Student: The target is a MarR family DNA-binding transcriptional regulator from Kaistia soli, possibly just one domain of it.

Target sequence: MPPHNDDAMNAHDPLIGALLRAPAHAIHRRVIGELNAAGFKELRLPHVPVLQFPGPDGVRPAVLAERTGMSKQAINQLLRSLETTGYITRSDVEGDGSARVIRFTKRGHAAFRRIVEIQREIERDWRAELGAADFATLKSLLLRAWGNPRLS

Starting minibinder: MEETLVEKLIKAIRNDDDEELRKAWKEMVENPEKFREELIERVKKGIDFDDDAAYAINLFAFYQFLNKP

Modelled complex:
């Protein structure tokens, strides 16, 4: 009996990787759907890894590729899409004329602000379903894992 | 008495203060464990429920923790 997109591990006793990946994927699909409904119609699931804030000084495409684990070709394709549809720009860093960096436009920032709002709605739904205490525990445990070099 | 890293970031965003944003951003990049501990504490205390605070925190969180090389 073959697994679907995620793998066979969901069949019996899913391990922590599958337990984390499936809900995360469902969250991202909901975020993209609601973001599209809110007027950001160009955004798709593949954009999720690159919709990171590049920092106040911007980020070079090569650094973004390294951060996401994507090839330079894949990153550049997604970045061109985002640039053409008005979410990012490419610019020189003030005072360093040789560097070109990716920055969010106002539309990019607006989209990211809406993403945060949608995720807060999702967290409200999860809190209601799981219970406030259990959800807070879940978030605390994930935060302990998230920035913990002993677990990565 | 002491302002946390997260609080500095939130204030810079609310005030539209680019210089404070850059300072806070640099400090957080240099102190990722302190930022994580502050987030855990806020979750435990139930702090972090307005949109500006959530925006500010997640602005950095996506940058820092999705792609650590």
């Amino acid at each position: 009996m073959p697994p679907h997109n995620d793998d066979a591990m969901n069949a019996h006793d899913p391990l922590i990787g599958a337990l984390l990946r499936a809900p995360a994927h469902a969250i991202h699909r909901r975020v993209i759907g609601e973001l599209n409904a809110a007027g950001f119609k160009e955004l798709r699931l593949p954009h999720v890894p690159v919709l990171q804030f590049p920092g106040p000084d911007g980020v070079r495409p090569a650094v973004l590729a390294e951060r996401t684990g994507m090839s330079k070709q894949a990153i550049n394709q997604l970045l061109r899409s985002l640039e053409t549809t008005g979410y990012i720009t490419r610019s020189d860093v003030e005072g360093d004329g040789s560097a070109r960096v990716i920055r969010f436009t106002k539309r990019g920032h607006a989209a990211f602000r809406r993403i945060v709002e949608i995720q807060r709605e999702i967290e409200r739904d999860w809190r209601a379903e799981l219970g406030a205490a259990d959800f807070a525990t879940l978030k605390s445990l994930l935060l302990r894992a998230w920035g913990n070099p002993r677990l990565s | 008495m002491e302002e946390t890293l997260v609080e500095k970031l939130i204030k810079a965003i609310r005030n539209d203060d680019d210089e404070e944003l850059r300072k806070a951003w640099k400090e957080m990049v240099e102190n990722p464990e302190k930022f994580r501990e502050e987030l855990i504490e806020r979750v435990k205390k139930g702090i972090d429920f307005d949109d500006d605070a959530a925006y500010a925190i997640n602005l950095f969180a996506f940058y820092q923790f999705l792609n650590k090389p």

How does this design sit?

Tutor: The structures and every effect on binding come from prediction, not from laboratory measurement. The binder's fourth helix runs across the target's Phe53, Phe112, Val116 and Trp146, with salt bridges from Asp51 and Asp52 to the target's Arg120 and Arg113. Its third helix lies against the target's Lys139, Leu143 and Arg144, and its second covers the loop around the target's Pro56.

Student: What happens with the binder substitutions R22H and V43S?

Tutor: This candidate is predicted to bind worse. Binder Arg22 in the second helix had paired with target Asp57, and Val43 in the third had rested on target Lys139. Losing that charge or that nonpolar surface could matter, but no reliable pose emerges to show which.

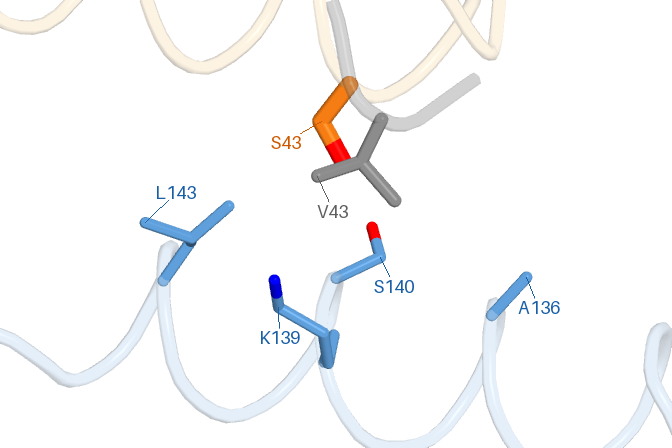
V43S near target Ala136, Lys139 and Leu143, with the old side chain gray, the new one orange and target residues blue. Each close-up shows one of several predicted models, with close polar atoms joined by dashes; only those that persist from model to model count as bonds in the text.

Student: And F49W with N58L?

Tutor: Predicted affinity is lower. Binder Phe49, in the loop before the fourth helix, had hydrogen-bonded to target Arg120 through its backbone, while Asn58 had touched target Val116. The new placement is too uncertain to explain the loss.

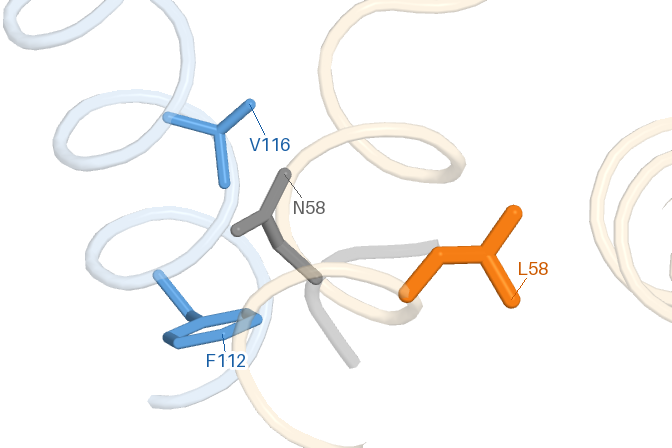
N58L, laid onto the earlier design's pose, beside target Phe112 and Val116.

Student: What about N58D and A61L?

Tutor: The modelled interaction gets weaker, so the starting design stays. These fourth-helix positions had faced the target's Val116 and Trp146. A charge beside valine may be unwelcome, though again there is no dependable pose to check.

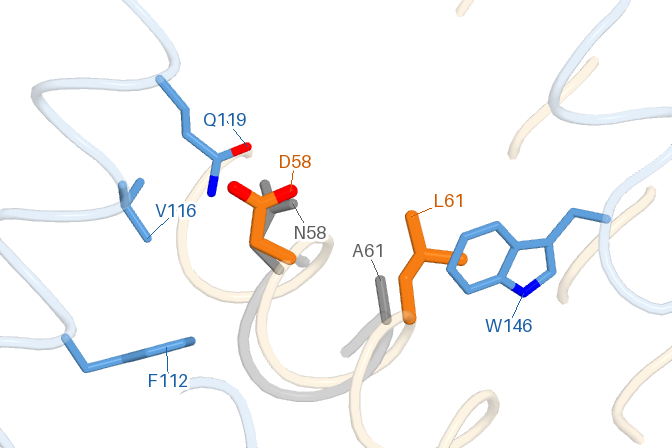
N58D and A61L with target Phe112, Val116 and Trp146.

Student: How do K44E and F49Q fare?

Tutor: They are predicted to bind better, giving a new best design so far. Binder Lys44 had placed a positive charge beside target Arg144. Glu44 forms a salt bridge with it and hydrogen-bonds to target Ser140, while Gln49 keeps the backbone bond to Arg120. Turning repulsion into attraction is the likely reason, although the substitutions arrive together.

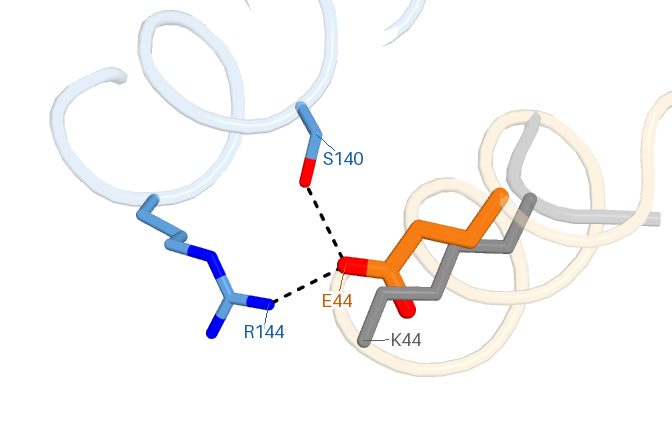
K44E beside target Ser140 and Arg144.

Student: From there, what do I40D, E44W, L59M and F65L do?

Tutor: Predicted affinity falls. In the binder's third helix, Asp40 gives up isoleucine's packing against target Leu143 and Arg144, and Trp44 loses the salt bridge. Met59 moves from target Phe53 and Phe112 to Pro54, while Leu65 stays on Trp146. The whole binder shifts, perhaps because its third helix has less hold.

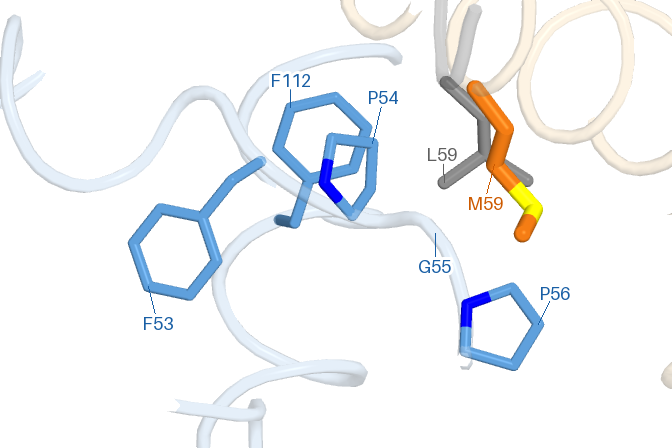
L59M among target Phe53, Pro54 and Phe112.

Student: What about N67Y and K68G, near the binder's C-terminus?

Tutor: The modelled interaction gets stronger, and both carry forward. Binder Asn67 had only grazed the target, whereas Tyr67 lays its ring on target Val63. Lys68 had no lasting contact, but Gly68 hydrogen-bonds through its backbone to target Arg67. Glycine's flexibility may allow that reach, and either substitution could contribute.

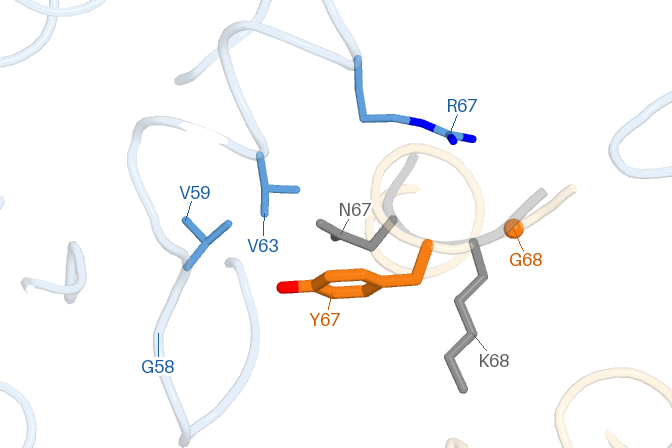
N67Y and K68G near target Val63 and Arg67.

Student: And D51P with F60L?

Tutor: That candidate is predicted to bind far worse. At the start of the binder's fourth helix, Pro51 cannot make aspartate's salt bridge to target Arg120. Leu60 loses the contact phenylalanine had with target Trp146, and binder Glu44 also parts from Arg144. Losing both charge pairs plausibly accounts for much of the drop.

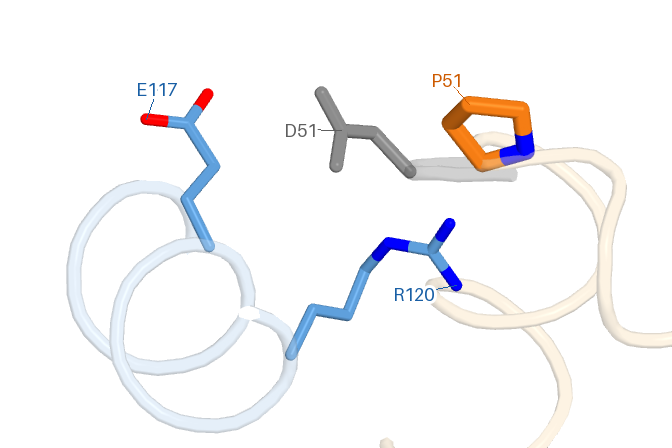
D51P beside target Glu117 and Arg120.

Student: What comes of R22L and A61P?

Tutor: Predicted affinity is much lower. Binder Leu22 still touches target Pro56, as arginine did, but Pro61 loses alanine's contact with target Trp146 and the pose moves. Proline in mid-helix lacks a backbone hydrogen-bond donor, so it may distort the main binding helix.

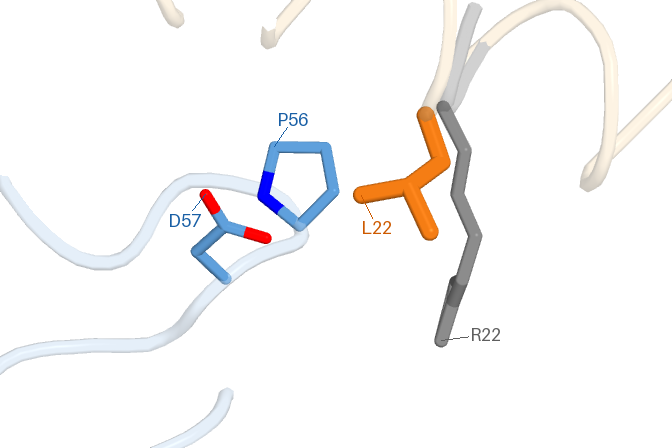
R22L beside target Pro56 and Asp57.

Student: How about W25Y, I57E, F62N and Q64M together?

Tutor: Predicted affinity is higher, making this the best design so far. Binder Tyr25 keeps tryptophan's place on target Gly55 and Pro56. Ile57 had only brushed Trp146, while Glu57 forms a salt bridge with target Lys139, despite lying near Glu123. Met64 settles on target Gly147, which glutamine hardly reached. Asn62 keeps Gln52 but gives up Phe53 and Pro54. The new contacts may outweigh that loss, though no substitution is isolated.

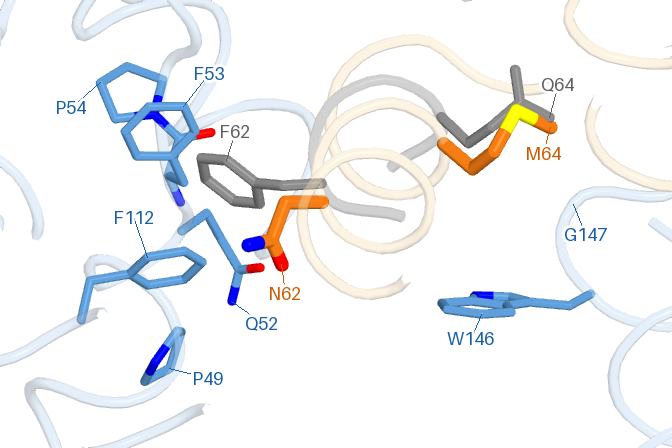
F62N and Q64M with target Gln52, Phe53, Pro54 and Gly147.

Student: What if that design takes R22F and R36S?

Tutor: It is predicted to bind worse. Binder Phe22 loses the salt bridge to target Asp57 and scarcely meets Pro56. In the third helix, Arg36 had hydrogen-bonded to the target backbone at Leu143, Trp146 and Gly147. Serine seems too short to replace that network.

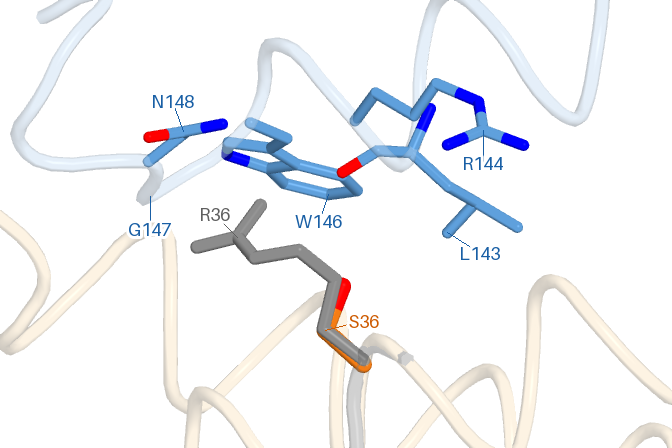
R36S near target Leu143, Trp146 and Gly147.

Student: And I40D with L59W?

Tutor: The modelled interaction gets much weaker. Binder Trp59 trades leucine's contact with target Phe53 for a broad patch including Pro54, Phe104, His109 and Phe112. But Asp40 leaves Leu143 and Arg144, and binder Arg36 lets go of Leu143 too. A larger footprint at one position apparently cannot compensate, and the bulk may itself be a burden.

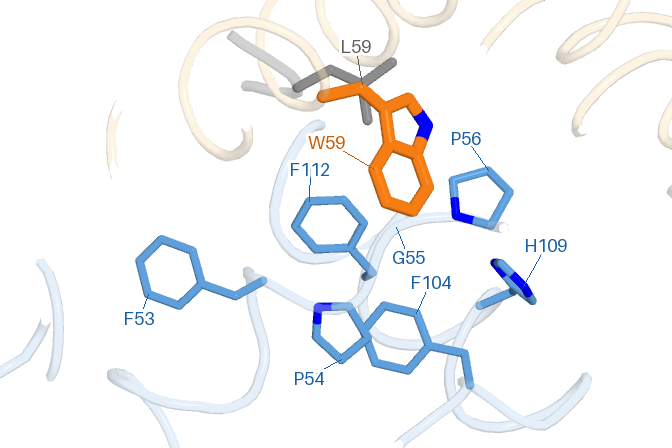
L59W among target Pro54, Phe104, His109 and Phe112.

Student: What about I40D with D51W?

Tutor: Predicted affinity again drops sharply. Binder Trp51 spreads over target Arg113, Val116, Glu117 and Arg120, but sacrifices the salt bridge to Arg120. Asp40 once more makes no stable contact. I40D is never tried alone, but its repeated presence in weaker candidates suggests that target Leu143 needs a nonpolar partner.

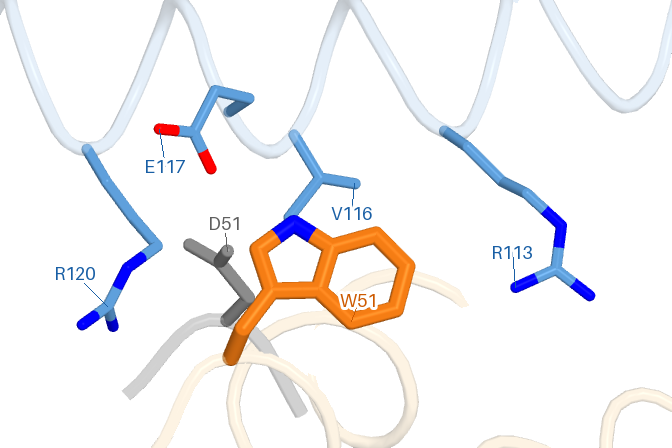
D51W against target Arg113, Val116, Glu117 and Arg120.

Student: How does M64W with F65D do?

Tutor: It is predicted to bind much worse. Binder Trp64 keeps target Gly147 and adds packing and a hydrogen bond with Trp146. Asp65 retains the backbone bond to target Arg67 and touches Phe53, but loses the ring's packing on Gln52, Arg67 and Thr68. A charge in this space may be costly, or tryptophan may crowd it.

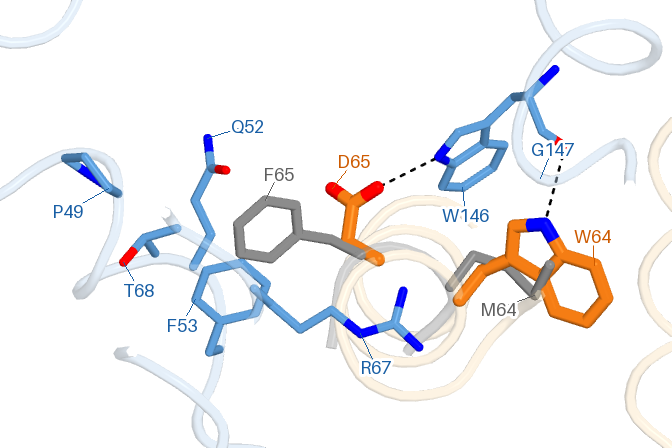
F65D and M64W near target Gln52, Arg67, Thr68 and Trp146.

Student: What do Q49L, A61L, F65Q and P69K give?

Tutor: Predicted affinity is about the same, so none is kept. Binder Leu49 preserves the backbone bond to target Arg120, and Leu61 adds one to Trp146. Gln65 leaves Gln52, Arg67 and Thr68 for Trp146, while Lys69 largely loses proline's contact with Gly147 and Pro149. Gains and losses may cancel. Evidently leucine can fit at 61, and 65 need not be aromatic.

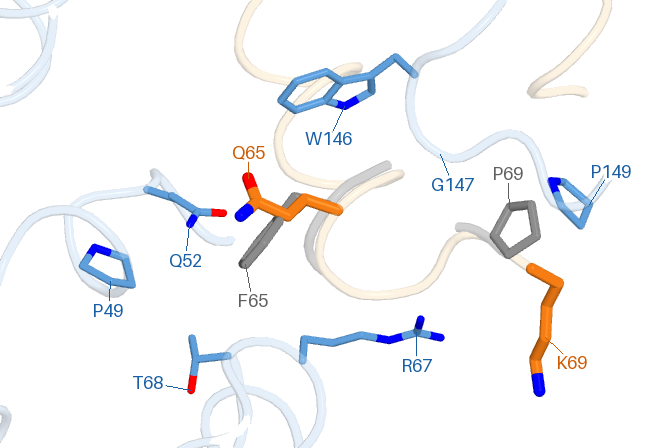
F65Q and P69K near target Arg67, Trp146, Gly147 and Pro149.

Student: And N58Y, M64Q, L66Y and P69K?

Tutor: The modelled interaction weakens. Binder Tyr58 extends from target Val116 to Phe112 and hydrogen-bonds to Gln119. Tyr66 gains a bond to target Gln52 but loses the backbone bond to Arg67. Gln64 moves from Gly147 to Trp146, and Lys69 lifts away from Pro149. With such mixed changes, the contacts do not identify a cause.

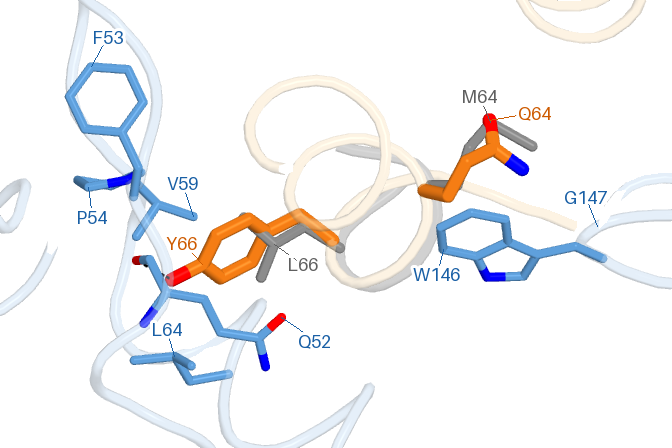
L66Y and M64Q with target Gln52, Val59, Trp146 and Gly147.

Student: What about Y55L and F65D?

Tutor: Predicted affinity is lower. Binder Leu55 touches target Phe112, as tyrosine did, while Asp65 keeps only its backbone bond to Arg67. Both candidates with Asp65 lose ground, unlike the one with neutral glutamine, which hints that the negative charge is unsuitable here.

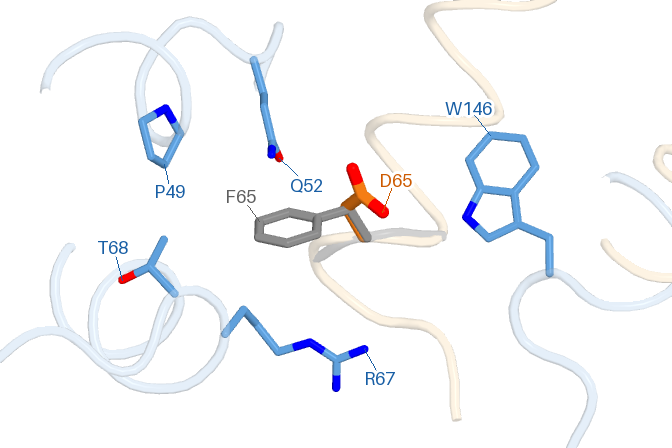
F65D near target Gln52, Arg67 and Thr68.

Student: What happens with D48R and D50N in the binder's loop?

Tutor: This candidate is predicted to bind far worse. Position 48 has no persistent contact before or after, and 50 only skims target Arg120, so direct contacts explain little. Both substitutions make the loop more positive near that arginine, which may cost longer-range attraction or alter the loop's shape.

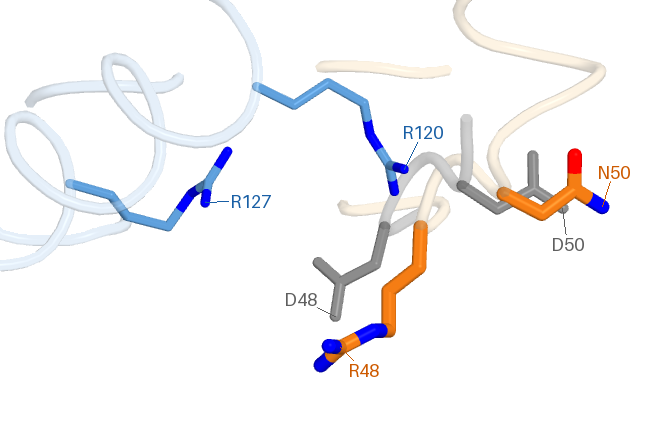
D50N and D48R near target Arg120 and Arg127.

Student: How about V43Q, D48Q, Y55F and A61V?

Tutor: The modelled interaction is weaker. Binder Gln43 replaces valine's packing on target Ala136 with a hydrogen bond to its backbone. Phe55 adds Phe53 and Arg113 to its contact with Phe112, Val61 stays on Trp146, and Gln48 remains clear of the target. Nothing there clearly explains the decline, though the loop again loses a negative charge.

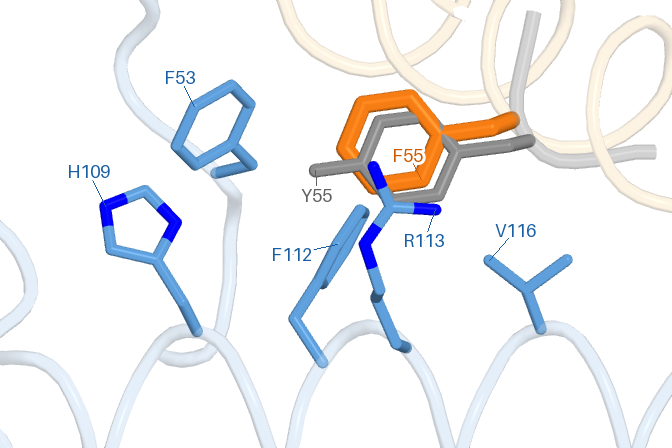
Y55F among target Phe53, Phe112 and Arg113.

Student: And L21Y with N58M?

Tutor: These are predicted to bind better, and both are kept. Binder Tyr21 reaches target Pro56, where leucine had no steady hold. Met58 covers Phe112 as well as Val116, and its flexible nonpolar chain may fit there better than leucine, aspartate or tyrosine, though each came with other substitutions. The gain comes despite binder Arg22 losing its salt bridge to Asp57.

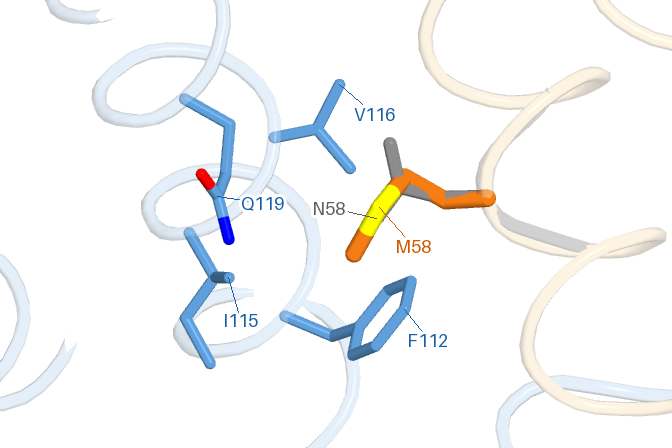
N58M against target Phe112 and Val116.

Student: Which design is best overall?

Tutor: This last one. Its predicted affinity is far higher than the starting design's, and its modelled interface is confident.

Final sequence: MEETLVEKLIKAIRNDDDEEYRKAYKEMVENPEKFREELIERVEKGIDQDDDAAYAEMLFANYMFLYGP

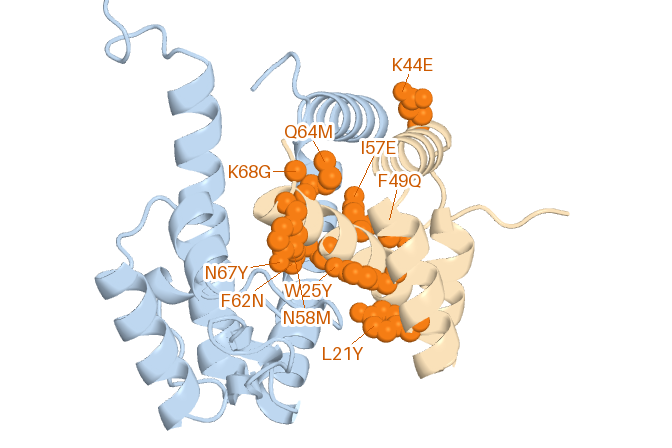
The final complex, with the target pale blue, the binder pale orange and side chains that differ from the start as orange spheres.

Student: So what does this target want from a binder?

Tutor: The predictions favor acidic side chains facing its basic ones: binder Glu44 for Arg144, Asp51 for Arg120, Asp52 for Arg113 and Glu57 for Lys139. They also favor a long hydrogen-bond donor, Arg36, against the target backbone around Trp146.

Among those polar contacts they favor fitted nonpolar packing: binder Ile40 on Leu143, Tyr55 and Met58 on Phe112, and Met64 on Gly147. Tyrosines at 21 and 25 cover the target's Pro56 loop, Tyr67 covers Val63, and the backbones of Phe65, Leu66 and Gly68 engage target Arg67.

Since substitutions always come in groups, the cautions are inferences. The predictions argue against aspartate at binder positions 40 or 65, proline at 51 or 61, a less acidic loop at 48 to 50, and bulky rings that add contact while displacing a salt bridge.